# A nanobody against the methyltransferase TrmO

A tyrosine, with its broad ring and hydrogen-bonding hydroxyl, sits among isoleucines and charged residues on the strands of TrmO. This protein, the tRNA (N6-threonylcarbamoyladenosine(37)-N6)-methyltransferase from the TACK group, is the target of a 113-residue nanobody.

Target sequence: MSGVYEIRIKPIGVVRRKEVATYSLDILRMKEAYIEIFKDYRDAMYRIEDNKLLWILWYSHLAEHPKNFIIYPRGDKRRGKKGIFSTRSPSRPNNIMLSLVKLIKRIDNILIVKGIDAYDGSPVIDIKPYSNDLDNPEKVMNL

Starting nanobody: DVQLVESGGGLVQPGGSLRLSCAASESISNFLLMAWYRQGPGEQRELVAVITLRGTTGYADSVKGRFTISRDNAKNMVYLLMSNLRPEDTAVYYCNRYDGEPWGQGTQVTVSS

Backbone model:
């Protein structure tokens, strides 16, 4: 490699839901989904149910790679152009998406959640708890 | 409203087995998850086992390895096979879709020596 390396990330689970890919993302966020965590990661779920809110990092595997990094957000020309890092578009260089979800219930390796706007079959890359010390916008603005 | 009829409960000795059945008034394929719950005397209803539309199962730690949930879409039935039963498994058992109402009457399981 000429000074460039790749970072390999493996999925830890998968998003499952009944809603088909034609539903709006707002509708998907309002509906329940479940996340199946692969059995190899069972121990990483220890006491995950103590958390009411989770950050879900997932891969937008159905999105095409962007042809341009300056885009109209949501295709809306009225909003003006933005660089892709100033958007939450699923079409982005590494397809990494972020959803803050409410954890409704855990049973075994299954998490029942609300707030995820991923389609059925979307790979999950990582999970983090919401942390008021780290994620509170007011605290961050006072740094 | 979904109607649910649980059956198959009874009195059994410790170490014994029972198979519970759940008949639903509409297709169980309409629901993302089907589940068995139980409620012991003076206790809150707890989730015991779940089976997803795709057939993935999940179990509470207290029953894992001893209970098996299954579904038969052709018969519109959900089952709970309970093995190696213990006195603490004594409860009224209910099936339901996850987070659904109304509840059925349940089926009593009593494990006593």
């Amino acid at each position: 490699m000429s000074g460039v390396y790749e970072i390999r990330i493996k999925p830890i689970g998968v998003v499952r839901r009944k809603e088909v890919a034609t539903y709006s993302l707002d509708i998907l966020r309002m509906k329940e989904a479940y996340i199946e965590i692969f059995k190899d990661y069972r121990d990483a779920m220890y006491r995950i149910e103590d958390n009411k809110l989770l950050w879900i990092l997932w891969y937008s595997h159905l999105a095409e790679h962007p042809k341009n990094f300056i885009i109209y957000p949501r295709g809306d020309k009225r909003r003006g152009k933005k660089g892709i890092f100033s958007t939450r578009s699923p079409s982005r260089p590494n397809n990494i998406m972020l959803s803050l979800v409410k954890l409704i219930k855990r049973i075994d390796n299954i998490l029942i959640v609300k707030g995820i706007d991923a389609y059925d079959g979307s790979p999950v890359i990582d999970i983090k708890p919401y942390s008021n010390d780290l994620d509170n916008p007011e605290k961050v603005m006072n740094l | 409203d979904v109607q649910l009829v649980e059956s198959g409960g009874g009195l059994v000795q410790p170490g014994g087995s029972l198979r519970l059945s759940c008949a639903a008034s509409e297709s169980i394929s309409n629901f993302l998850l089907m589940a068995w719950y139980r409620q012991g005397p003076g206790e809150q209803r707890e989730l015991v086992a779940v089976i997803t539309l795709r057939g993935t199962t999940g179990y509470a730690d207290s029953v894992k390895g001893r209970f098996t949930i299954s579904r038969d879409n052709a018969k519109n039935m959900v089952y709970l096979l309970m093995s190696n039963l213990r006195p603490e498994d004594t409860a009224v058992y209910y099936c339901n879709r996850y987070d659904g109402e109304p509840w059925g009457q349940g089926t009593q399981v009593t494990v006593s020596s």

All structures and effects on binding described here come from computational prediction, and none has been measured in a laboratory. Residues are numbered sequentially along each chain, without an antibody numbering scheme. Every substitution is made in the nanobody, and each mutant is built from and compared with the best design so far.

## 1. Tyr59 to Phe

Changing Tyr59 to Phe in the CDR2 loop leaves predicted affinity essentially unchanged. The starting design has no reliable placement on TrmO, and removing this hydroxyl does not give it one, so there are no contacts to compare. Tyr59 stays.

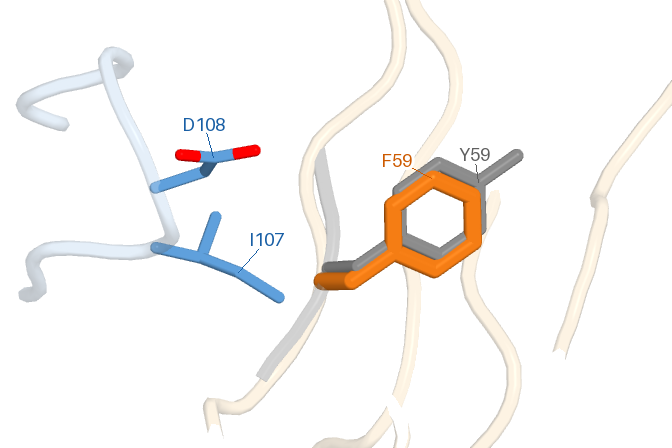
Tyr59 to Phe, with the old side chain in gray, the new one in orange and target Ile107 and Asp108 in blue. Each close-up shows one of several predicted models, with close polar atoms joined by dashes; the description keeps to bonds found in a majority of the models.

## 2. Arg54 to Phe

With Arg54 to Phe in CDR2, predicted affinity increases. The nanobody now takes up a defined position, with Phe54 lying against target Arg16, Arg17 and Tyr34. The substitution probably removes repulsion between arginines while supplying a flat ring that suits both arginine and tyrosine neighbours. Phe54 is carried forward.

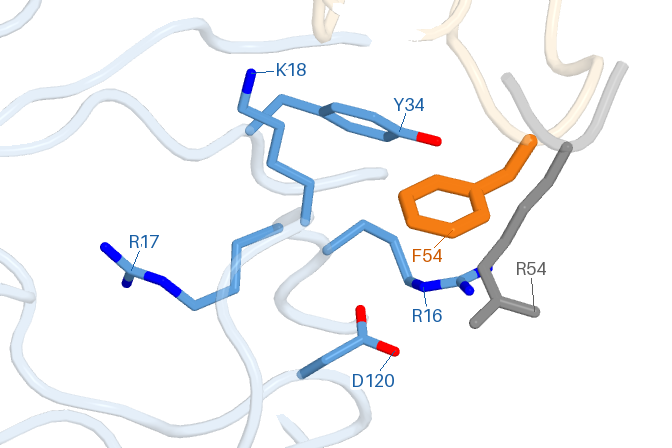
Arg54 to Phe, shown with target Arg16, Arg17, Lys18, Tyr34 and Asp120.

## 3. Gly58 to Thr

The modelled interface deteriorates when Gly58 in CDR2 becomes Thr. Glycine only grazes target Ile107, Asp108 and Ile110, and the mutant cannot be placed reliably. There may be little room for a side chain, or the backbone may need a conformation that favors glycine. Gly58 is retained.

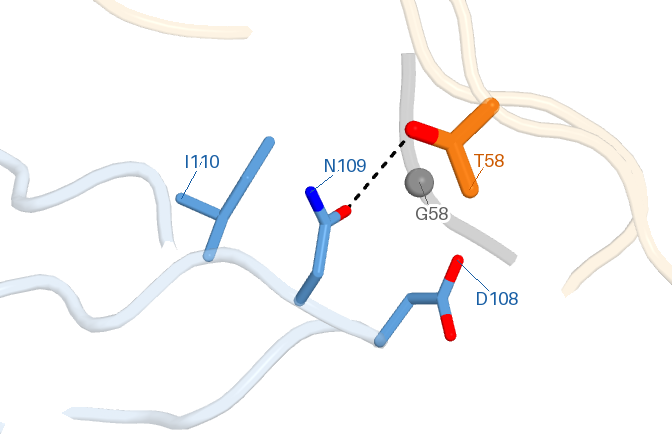
Gly58 to Thr, shown with target Asp108, Asn109 and Ile110.

## 4. Leu33 to Ile

Leu33 to Ile, in CDR1, improves the modelled interface. Leucine rests against target Ile112, while isoleucine keeps that contact and also reaches target Tyr34. Moving the branch closer to the backbone appears to fit the same hydrophobic volume more snugly against the two strand residues. Ile33 joins Phe54 in the best design so far.

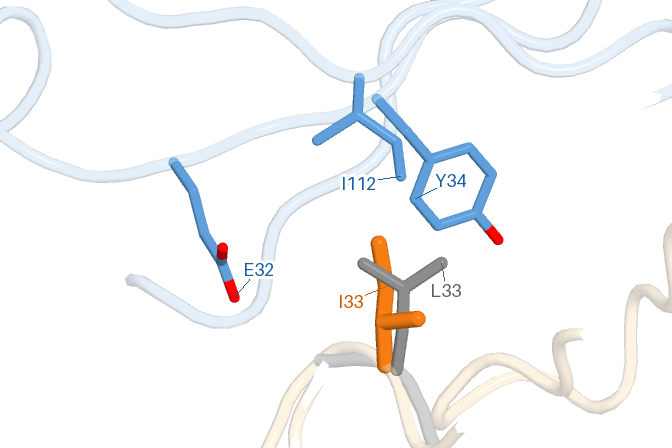
Leu33 to Ile, shown with target Glu32, Tyr34 and Ile112.

## 5. Phe54 to Leu

Predicted affinity decreases sharply on changing Phe54 to Leu. The ring's packing against target Arg16, Arg17 and Tyr34 gives way to an uncertain placement of the whole nanobody. Hydrophobicity alone seems insufficient, perhaps because leucine offers no aromatic face to these residues. Phe54 stays.

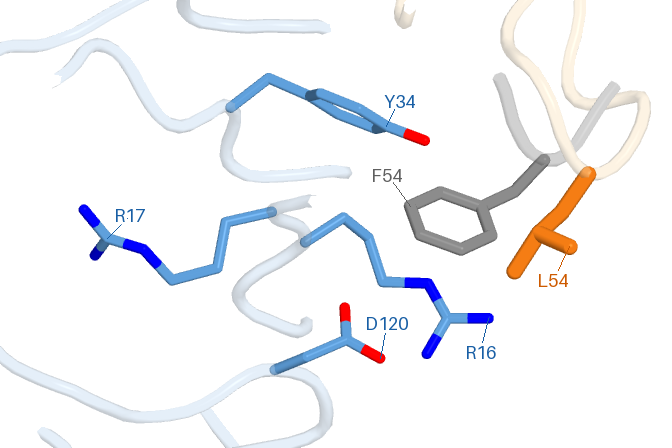
Phe54 to Leu, shown with target Arg16, Arg17, Tyr34 and Asp120.

## 6. Phe54 to Glu

Phe54 to Glu causes a large decrease in predicted affinity. A carboxylate could in principle pair with target Arg16 or Arg17, yet no dependable binding mode emerges. Opposite charge apparently cannot replace a ring that covers both arginines and target Tyr34, and the mutant is set aside.

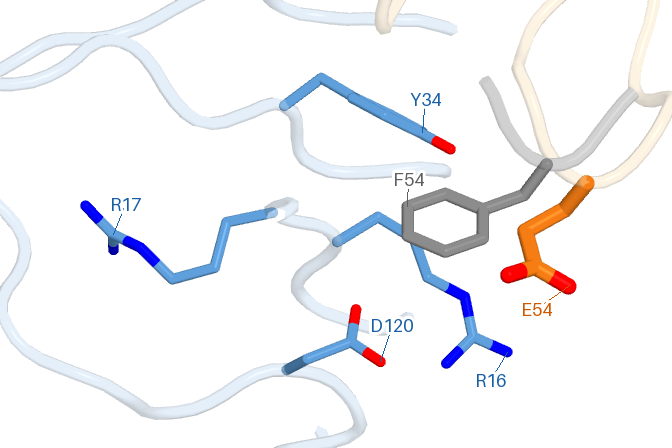
Phe54 to Glu, shown with target Arg16, Arg17, Tyr34 and Asp120.

## 7. Gly58 to Arg

When Gly58 changes to Arg, the modelled interface deteriorates severely. Glycine's light contact with target Ile107, Asp108 and Ile110 is replaced by no well-defined arrangement. Any attraction to Asp108 is presumably outweighed by the added bulk or the loss of backbone freedom. Gly58 remains.

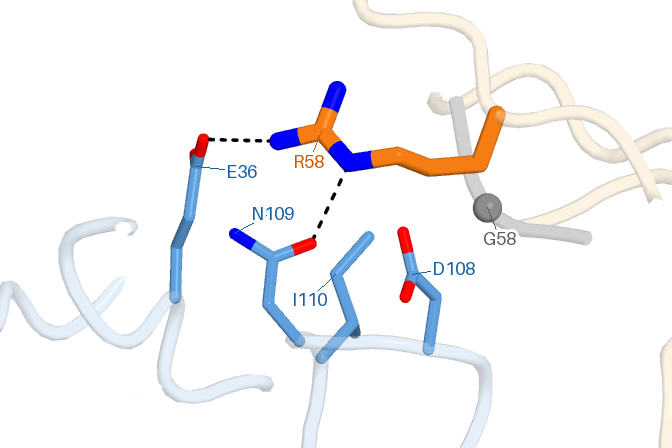
Gly58 to Arg, shown with target Glu36, Asp108, Asn109 and Ile110.

## 8. Tyr59 to Trp

Tyr59 to Trp decreases predicted affinity. In the best design so far, Tyr59 is joined to target Asp108 by a backbone hydrogen bond. Tryptophan loses the bond and only brushes target Ile107 and Asp108, which suggests that the larger ring shifts the local main chain. Tyr59 is kept.

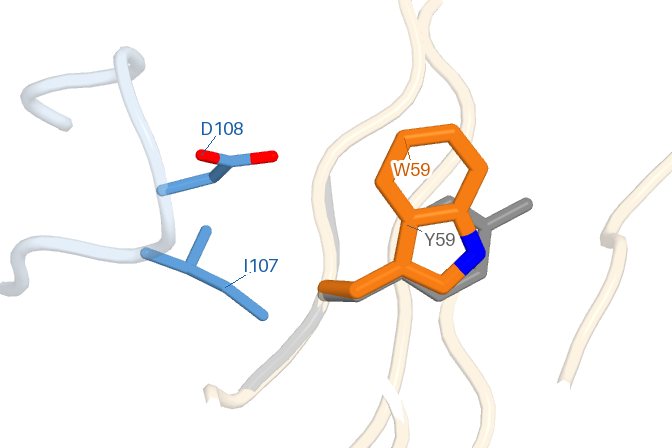
Tyr59 to Trp, shown with target Ile107 and Asp108.

## 9. Gly58 to Asn

A steep decrease in predicted affinity follows Gly58 to Asn. Where glycine skims target Ile107, Asp108 and Ile110, asparagine leaves the nanobody without a settled position. Branched, long and small polar side chains have now all fared worse, pointing to a need for glycine's small size or flexibility. Glycine stays.

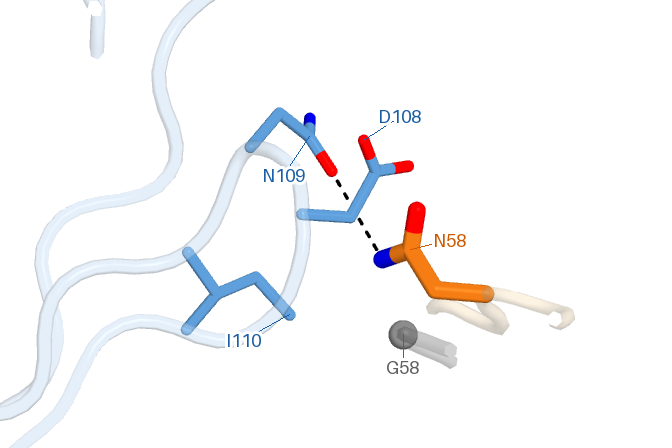
Gly58 to Asn, shown with target Asp108, Asn109 and Ile110.

## 10. Thr56 to Leu

With Thr56 to Leu in CDR2, the modelled interface deteriorates. Threonine lies against target Glu36 and Ile110 and forms a hydrogen bond with the glutamate. Leucine keeps both neighbours and adds target Tyr34, but loses the bond. The extra packing probably does not repay the cost of depriving a carboxylate of its polar partner. Thr56 is retained.

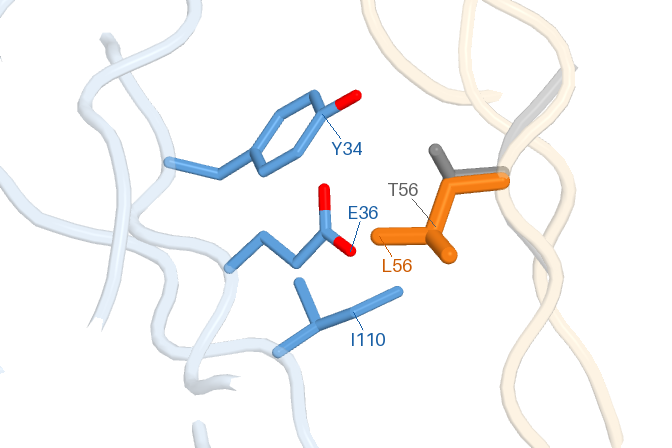
Thr56 to Leu, shown with target Tyr34, Glu36 and Ile110.

## 11. Leu32 to Phe

Leu32 to Phe, in CDR1, greatly decreases predicted affinity. Leucine nestles among target Arg17, Glu32, Ala33 and Tyr34, whereas the mutant has no convincing placement. A larger, rigid ring may not fit the space between these residues. Leu32 stays.

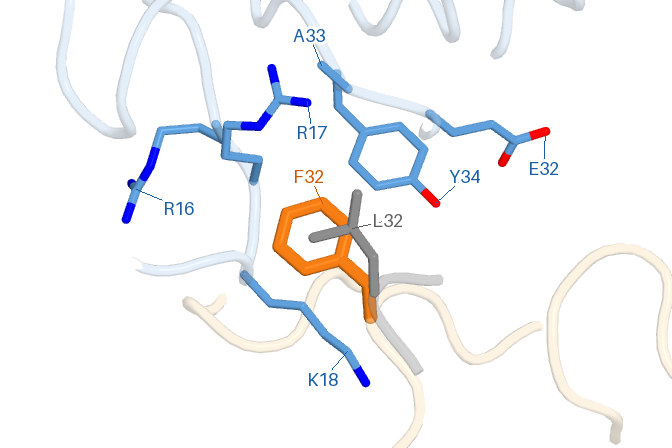
Leu32 to Phe, shown with target Arg17, Glu32, Ala33, Tyr34 and their neighbours.

## 12. Tyr98 to Leu

Predicted affinity increases when Tyr98 in CDR3 becomes Leu. Tyrosine contacts target Ile104 and Ile112, and leucine retains only Ile112, so the contacts alone do not explain the gain. A smaller aliphatic side chain may sit more easily on this hydrophobic patch. Leu98 is carried forward with Ile33 and Phe54.

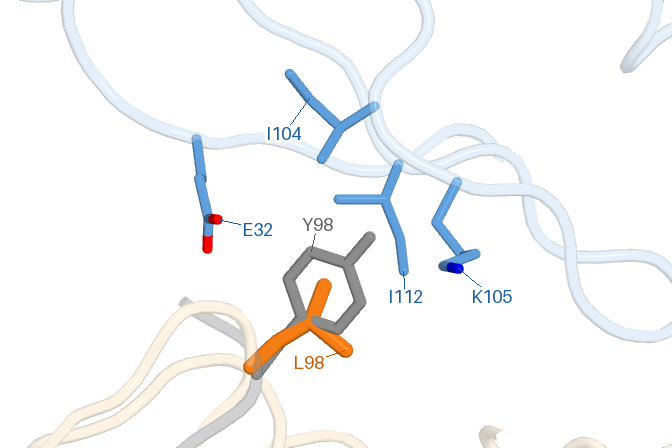
Tyr98 to Leu, shown with target Glu32, Ile104, Lys105 and Ile112.

## 13. Phe54 to Asn

The modelled interface deteriorates greatly with Phe54 to Asn. Of the ring's target partners, asparagine loses Arg17 and makes only glancing contact with Arg16 and Tyr34. As with leucine and glutamate, the likely deficit is a broad aromatic surface. Phe54 remains.

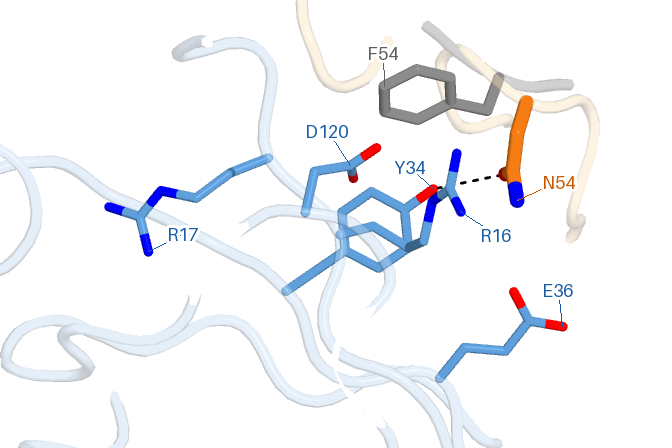
Phe54 to Asn, shown with target Arg16, Arg17, Tyr34, Glu36 and Asp120.

## 14. Thr52 to Pro

Changing Thr52 to Pro in CDR2 sharply decreases predicted affinity. Threonine both touches target Tyr34 and forms a hydrogen bond with it, while the mutant's position is unresolved. Proline lacks the hydroxyl that probably supplies this bond and may also distort the loop. Thr52 is kept.

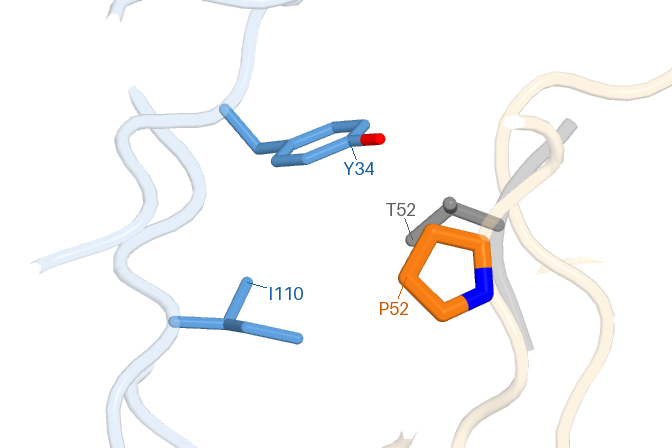
Thr52 to Pro, shown with target Tyr34 and Ile110.

## 15. Leu32 to Val

Leu32 to Val brings a severe deterioration of the modelled interface. Leucine's contacts with target Arg17, Glu32, Ala33 and Tyr34 give way to an ill-defined complex. Valine is also hydrophobic, but it is shorter and may be unable to span the same surface. The substitution is dropped.

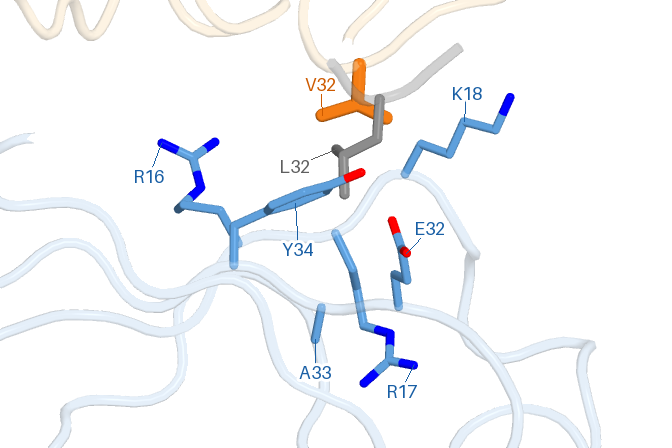
Leu32 to Val, shown with target Arg17, Glu32, Ala33, Tyr34 and their neighbours.

## 16. Leu32 to Thr

With Leu32 to Thr, predicted affinity decreases steeply, and the nanobody again lacks a reliable position. Threonine combines valine's short reach with a polar hydroxyl. Taken with phenylalanine and valine, it suggests that the surface around target Ala33 and Tyr34 selects for leucine's particular length and shape. Leu32 is retained.

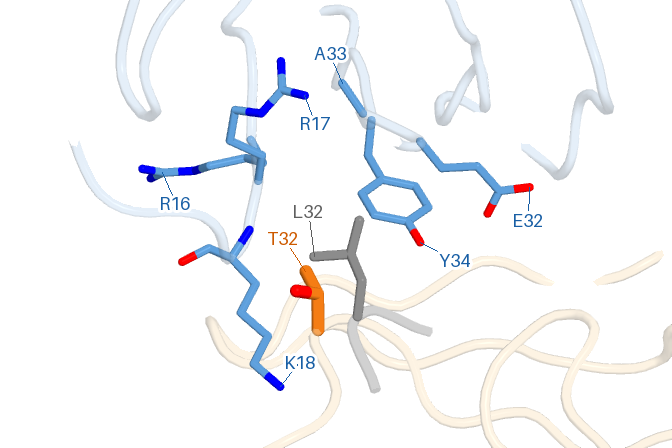
Leu32 to Thr, shown with target Arg17, Glu32, Ala33, Tyr34 and their neighbours.

## 17. Thr52 to Trp

The modelled interface deteriorates severely on changing Thr52 to Trp. Threonine's close, hydrogen-bonded contact with target Tyr34 yields to an uncertain placement. Tryptophan, like proline, removes the hydroxyl, and its bulk probably crowds the tyrosine as well. Thr52 stays.

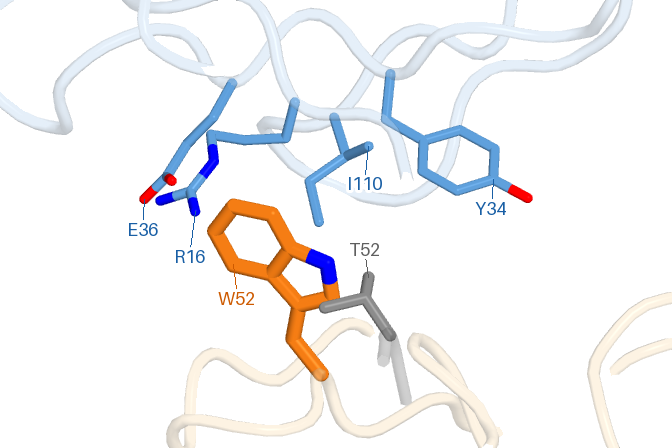
Thr52 to Trp, shown with target Arg16, Tyr34, Glu36 and Ile110.

## What TrmO wants from a binder

The best design overall combines Leu33 to Ile, Arg54 to Phe and Tyr98 to Leu. Its modelled interface is greatly improved over the start, although it is predicted with only moderate confidence.

Final nanobody: DVQLVESGGGLVQPGGSLRLSCAASESISNFLIMAWYRQGPGEQRELVAVITLFGTTGYADSVKGRFTISRDNAKNMVYLLMSNLRPEDTAVYYCNRLDGEPWGQGTQVTVSS

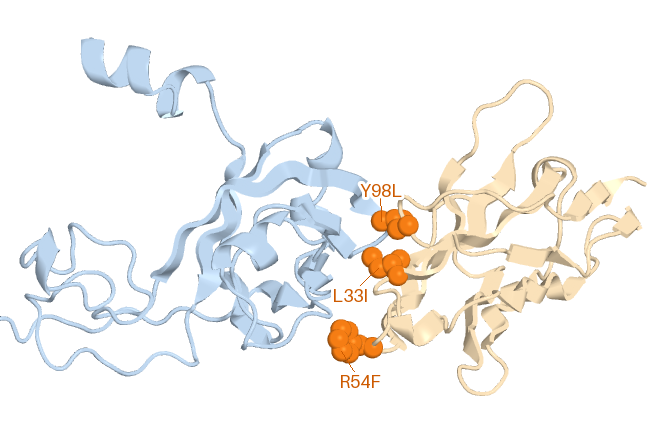
The whole final complex, with the target in pale blue, the nanobody in pale orange and the side chains that differ from the start as orange spheres.

The predictions favor a binder that surrounds target Tyr34 with closely fitted side chains from CDR1 and CDR2. Among the residues tried, these are leucine at binder position 32, isoleucine at 33, a hydrogen-bonding threonine at 52 and an aromatic phenylalanine at 54, which also meets target Arg16 and Arg17. Nearby, they favor threonine at binder position 56 to bond with target Glu36, glycine at 58, tyrosine over tryptophan at 59 beside target Asp108, and leucine over tyrosine at 98 against target Ile112.

Other modelled contacts remain untested by substitution. Binder Asn30 and Leu53 engage target Lys18, and binder Leu47 and Val50 cover target Ile107. Binder Asp61 and Lys64 form salt bridges with target Arg42 and Asp108 respectively, though Lys64 also lies near the like charge of Arg42.

Within the binder, the predictions disfavor removing the ring at 54, adding a side chain at 58, changing the size of Leu32, and trading the hydrogen bond at 52 or 56 for a more hydrophobic residue.